Designing a minibinder against a HicB-like antitoxin domain-containing protein

Sequence of the target, a HicB-like antitoxin protein or one domain of it: MRLVSYTAVFDDSLNNKGEYTVTFPDVAGVVTDGNSFTEAIQNAQEALGLMLYDREELPKVTDQKTIEKANPDKLVTTIATDLDVIKNDVKEVSVKKNTRIPADLAKAAEEKGINFSAVLTEALKKELAKS

Sequence of the starting 91-residue minibinder: MKELVEALVERFEREGKEVVEYLIEKYEGVNDELIALLERLVRRSANRLRSILEEAAKTKTPEEVEAVAEYKMEKKFEFLENVVIDKLSQQ

Backbone model:
Amino acid sequence: MRLVSYTAVFDDSLNNKGEYTVTFPDVAGVVTDGNSFTEAIQNAQEALGLMLYDREELPKVTDQKTIEKANPDKLVTTIATDLDVIKNDVKEVSVKKNTRIPADLAKAAEEKGINFSAVLTEALKKELAKS
Amino acid sequence: MKELVEALVERFEREGKEVVEYLIEKYEGVNDELIALLERLVRRSANRLRSILEEAAKTKTPEEVEAVAEYKMEKKFEFLENVVIDKLSQQ
């Protein structure tokens, strides 16, 4: 668990009523939106984590009151995310790898309903853990 | 209106694929893992766009729904490029 929090600014001035564009003063490059405050918070939590999950050094954290004073006409709230949850979600992104296995083994595995990708994934994890 | 929303989501998915290809061409070092992440982000963004447009369709005209879609697509594509820039700077 690697919980972090940053304060987000919700800007509805360029949006239809009830829509927000969300940015983080302390985290450059994060931009998202939502059709409601709740949706905008949810999307901002994910976007924040996607930008930060693999950073070794995290941006400074400016307190919410300071950001509120700088943005008096906008909704401001602090958003927390678990960078380890985001990191694990990103690790589930898979790539296609072509391989060859003996035909009789492939047929026997298919007849048993074995999930080839699941078995390969576990085997690779075990091999990588040996290092 | 349901047809319009689905057409706009399909347009976003098509344009998202084109944006990913553009980013691969524009930036050196976009590897298979980053490509897979970008493709996943496009799919997630398409689901979010559908939800946004379905909500907008309850009260807005077709022209207004299209305008919402175009604005949201621009922001989602901007984030894709920002992710690429950030991840490549860490390599």

Nothing here rests on a binding experiment, as structures and outcomes alike are computed. The site spans target helices carrying E39, E46, L50, M51 and V93, strands carrying T21, T32 and D33, and loops at G29 to V31 and D54 to R55. At the start, the binder's second helix lies along the target helices, while its third also reaches the strands and loops. Each mutant is built on and compared with the baseline, the best design so far.

1. What does K75I do in the binder's third helix? Predicted affinity increases, and this mutant becomes the baseline. The lysine only grazes target V31 and D33, whereas isoleucine rests against V31, T32 and D33, and binder F79 gains contact with target V30. A branched nonpolar side chain probably fits this surface better than a flexible, charged one.

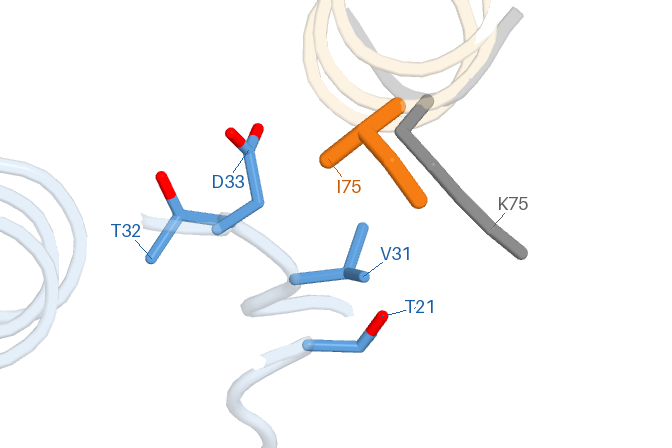
K75I is shown with target T21, V31, T32 and D33, with the old side chain gray, the new one orange and target residues blue. Throughout, dashed lines are the polar contacts of just the one model drawn; only those that persist from model to model count as bonds in the text.

2. How does N82R, farther along that helix, fare? Predicted affinity decreases sharply, so the baseline stands. Binder N82 sits against target G29 and hydrogen-bonds to its backbone. The mutant cannot be placed reliably on the target, so it is only an inference that arginine is too long for this close approach.

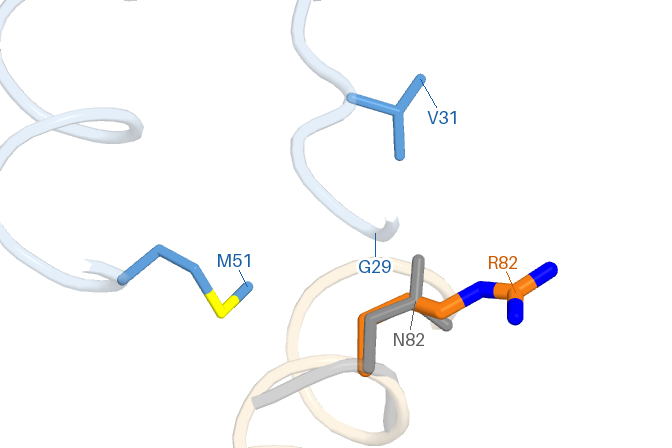
N82R is shown beside target G29, V31 and M51.

3. What happens with N82G? Predicted affinity decreases, and N82 stays. Glycine has no side chain to bond with the backbone of target G29, and it merely brushes G29 and M51. Losing the hydrogen bond and the packing around it is the likely cost.

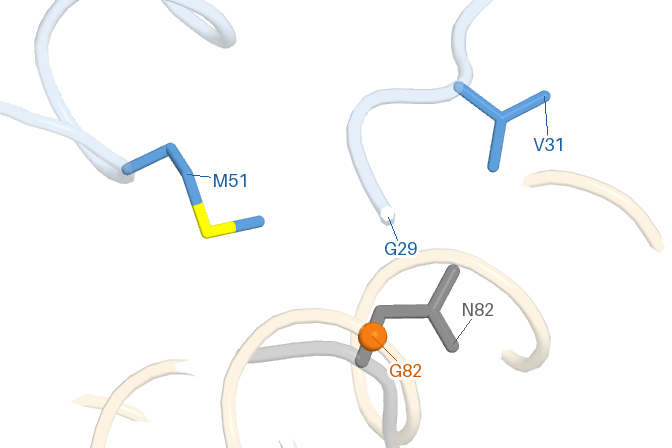
N82G appears with target G29, V31 and M51.

4. What follows from pairing R40Y with R44K in the second helix? There is a large increase in predicted affinity, and both edits are kept. Binder R40 hydrogen-bonds to the backbone of target D89 and lies against D89 and V93, while tyrosine retains just the V93 contact. Binder K44 preserves the salt bridge to target E46. An aromatic ring may suit the nonpolar valine, but the contacts do not explain so large a gain, and neither edit can be credited alone.

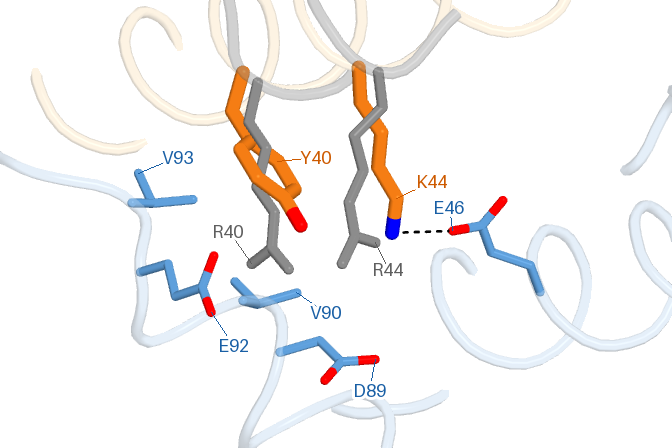
R40Y and R44K are drawn with target E46, D89, V90, E92 and V93.

5. How do I75E and F79L act together in the third helix? They bring a steep decrease in predicted affinity and are dropped. In the baseline, binder I75 covers target V31 and T32, and binder F79 nestles among target V30, A47, L50 and M51. The mutant yields no trustworthy bound structure. A charge beside valine, a smaller side chain in the hydrophobic patch, or both could be responsible.

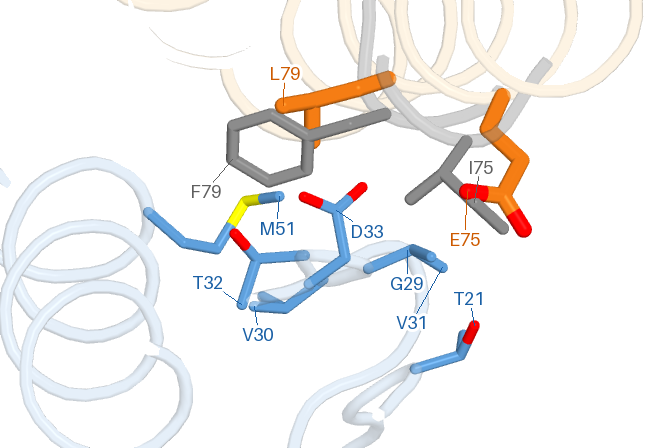
I75E and F79L are shown with target T21, G29 to D33, and M51.

6. What is the effect of D86S, near the end of the third helix? Predicted affinity is about unchanged, and the edit is not adopted. Binder D86 touches target M51 and forms a salt bridge with R55, but lies near the like-charged D54. Serine keeps the M51 contact and hydrogen-bonds to R55, while binder R48 gains a hydrogen bond to target N43. Relief from repulsion may offset the lost salt bridge.

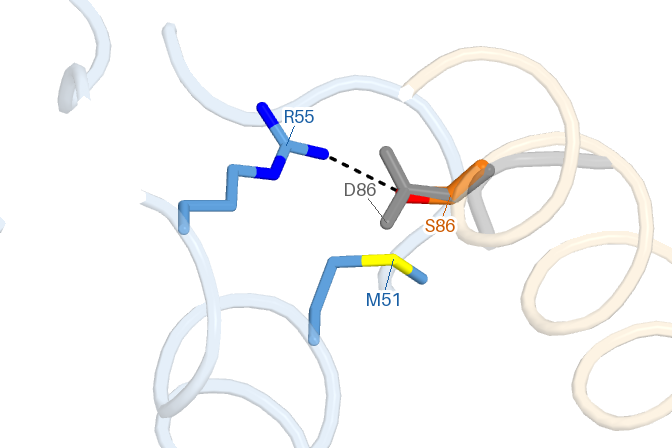
D86S is shown next to target M51 and R55.

7. Where does V83L, in the third helix, take the design? Predicted affinity increases, giving a new baseline. Valine hardly reaches target M51, whereas the longer leucine settles against L50 and M51, plausibly covering more of the hydrophobic patch. Elsewhere, target K97 gains packing from binder A36 and a salt bridge from binder E39, while binder I52 loses contact with target E39.

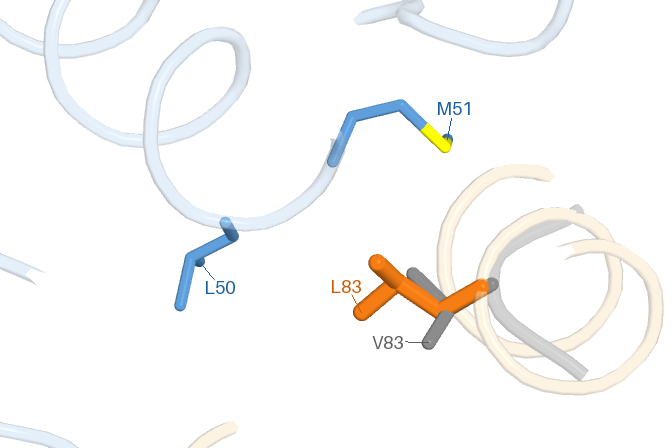
V83L is drawn with target L50 and M51.

8. What comes of the loop edits K60E and Q90K? Predicted affinity stays roughly level, and neither is kept. Binder K60 gives up a salt bridge to target E19, and binder Q90 a hydrogen bond to target D54, with neither replacement finding a lasting partner. Binder I52 and K72 gain packing against target N35 and D33, respectively, while binder R43 nears the like-charged target K96. The loop contacts may matter little, or these shifts may compensate.

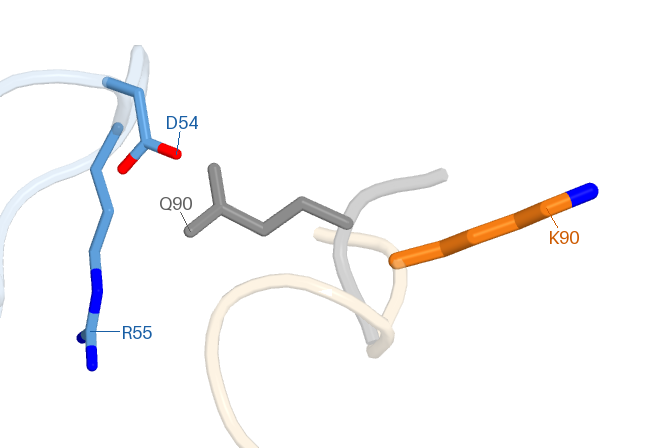
Q90K appears beside target D54 and R55.

9. What does N82G do now that the binder carries L83 next door? Predicted affinity again decreases, leaving the baseline in place. The hydrogen bond and packing at target G29 give way to glancing contact with G29 and M51, and binder K60 loses its salt bridge to target E19. The neighboring leucine apparently cannot make up for the asparagine.

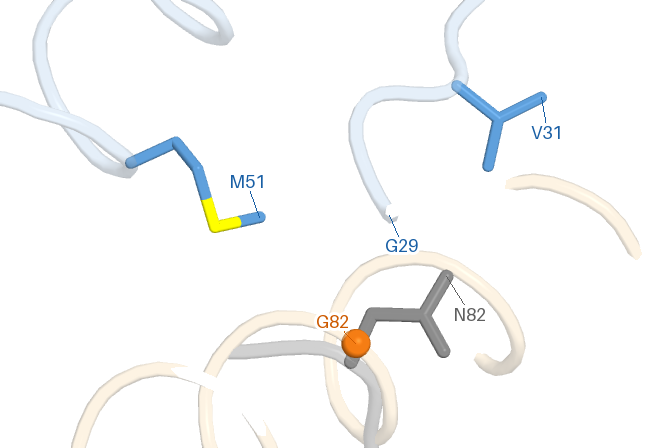
N82G is shown with target G29, V31 and M51.

10. How does D86S behave on this baseline? It makes no appreciable difference to predicted affinity, so D86 remains. Serine again trades the salt bridge with target R55 for a hydrogen bond and removes the like charge near target D54, though here it also loses the M51 contact. These effects seem to cancel.

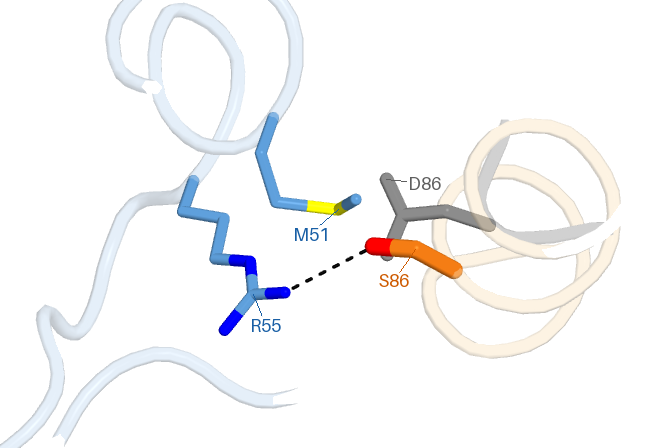
D86S is drawn with target M51 and R55.

11. What results from I35W in the second helix with E78W and N82F in the third? Predicted affinity decreases greatly, and all three are discarded. Binder I35 has no stable contact, and W35 only skims target K97. Binder W78 has less contact with target V31 than the glutamate does, and binder F82 lies against target G29 without the hydrogen bond. Binder E33 gains contacts with target Y53 and V90, while binder K60 loses target E19. The missing bond to G29 fits the earlier results at position 82, but no single edit can be blamed.

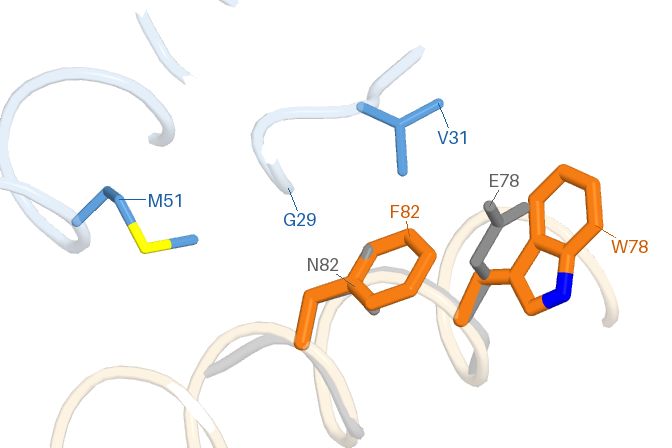
E78W and N82F are shown with target G29, V31 and M51.

12. How does the combination of S51E, D86S and Q90N fare? Predicted affinity increases, and all three join the baseline. Binder position 51, in the second helix, has no lasting target contact before or after. Binder S86 touches target M51 and hydrogen-bonds to R55 in place of the salt bridge, while binder N90 leans on R55 instead of bonding to target D54. Binder E33 picks up target Y53 and V90, binder I52 meets target N35, and binder K60 loses target E19. Since D86S alone is neutral, the gain presumably needs at least one of the other edits.

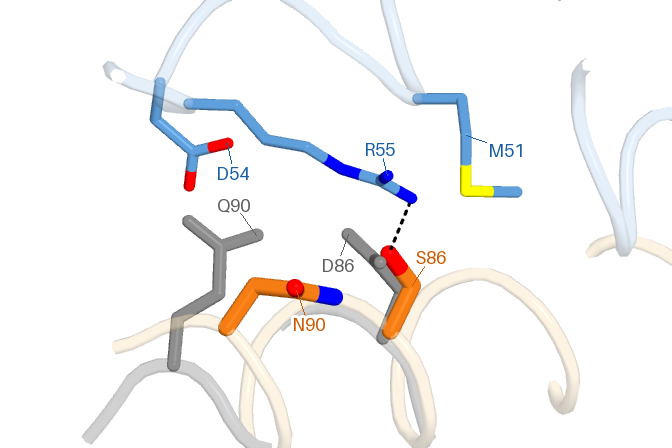
D86S and Q90N appear with target M51, D54 and R55.

13. What does F79I do? It causes a large decrease in predicted affinity, so F79 is retained. Isoleucine lies against target V31 and T32 rather than the V30, A47, L50 and M51 patch that the ring occupies. Binder K72 and I75 lose packing against target D33 and V31, respectively, and binder K76 loses its hydrogen bond to target T32, although binder A36 gains target S94. The branched side chain appears both to vacate the patch and to disturb its neighbors.

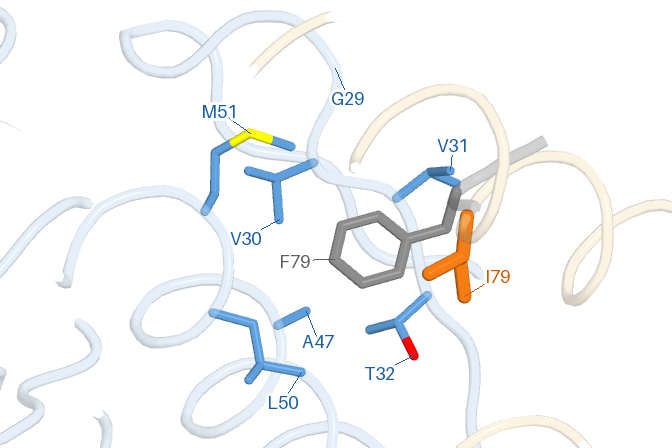
F79I is drawn with target G29 to T32, A47, L50 and M51.

14. What changes with S86Q? Predicted affinity holds about steady, and the baseline keeps serine. Glutamine still touches target M51 and rests against R55 instead of hydrogen-bonding to it, while binder E33 loses its hydrogen bond to target Y53. Position 86 seems tolerant of different polar side chains.

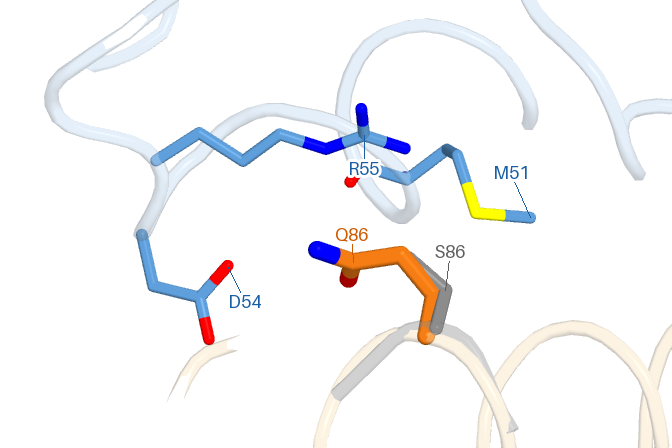
S86Q is shown beside target M51, D54 and R55.

15. What happens when R48Q in the second helix accompanies I75Q? Predicted affinity decreases by a wide margin, and neither edit is carried forward. Binder Q48 lacks the arginine's salt bridge to target E39 and only brushes target D33 and N43. Binder Q75 keeps contact with target V31 but not T32 or D33. Binder I52 and Y71 also let go of target N35 and N15, respectively, while binder E51 gains a backbone hydrogen bond with target N35 but approaches the like-charged target E39. Either edit could drive the loss.

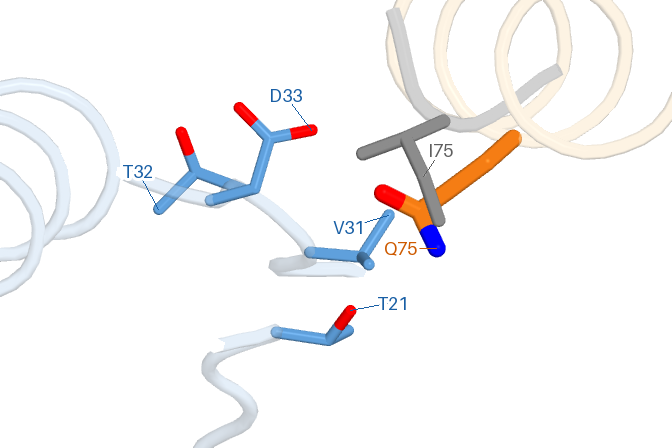
I75Q appears with target T21, V31, T32 and D33.

16. How does F79S compare with the baseline? Predicted affinity decreases, and phenylalanine stays. The small, polar serine leaves target V30, A47, L50 and M51 and scarcely reaches V31, while binder K76 loses its hydrogen bond to target T32. The drop is milder than with F79I, perhaps because serine vacates the patch with less disturbance to its neighbors. Hydrophobicity alone does not seem to be enough here.

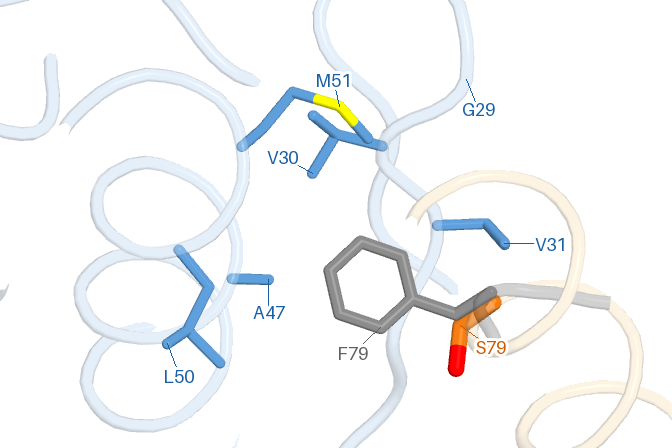
F79S is shown with target G29 to V31, A47, L50 and M51.

The best design overall is mutant 12, which carries R40Y, R44K, S51E, K75I, V83L, D86S and Q90N. Its predicted affinity is far higher than that of the starting binder, and its interface is modelled with confidence.

Its sequence is: MKELVEALVERFEREGKEVVEYLIEKYEGVNDELIALLEYLVRKSANRLREILEEAAKTKTPEEVEAVAEYKMEIKFEFLENLVISKLSNQ

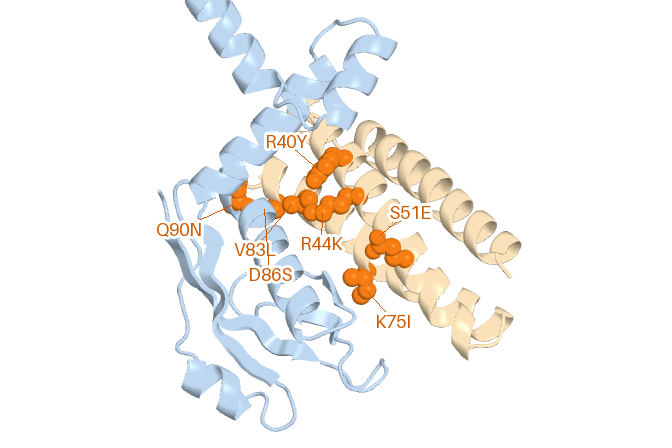
The whole final complex is shown with the target pale blue, the binder pale orange and the side chains that differ from the start as orange spheres.

Against this target, the predictions favor a nonpolar center on the binder's third helix. That means phenylalanine at 79 against target V30, A47, L50 and M51, leucine at 83 against target L50 and M51, and isoleucine at 75 over target V31 to D33. Beside this center they favor asparagine at 82, which hydrogen-bonds to the backbone of target G29.

On the second helix, the favored design sets tyrosine at 40 against target V93 and positive side chains at 44 and 48 opposite target E46 and E39, though these positions are tested only in combinations. Binder position 86 accepts aspartate, serine or glutamine, and binder E51 and N90 are supported only as a set with S86. The predictions argue against replacing the ring at 79 with isoleucine or serine, against glycine or bulky side chains at 82, and, less directly, against charged or polar side chains at 75.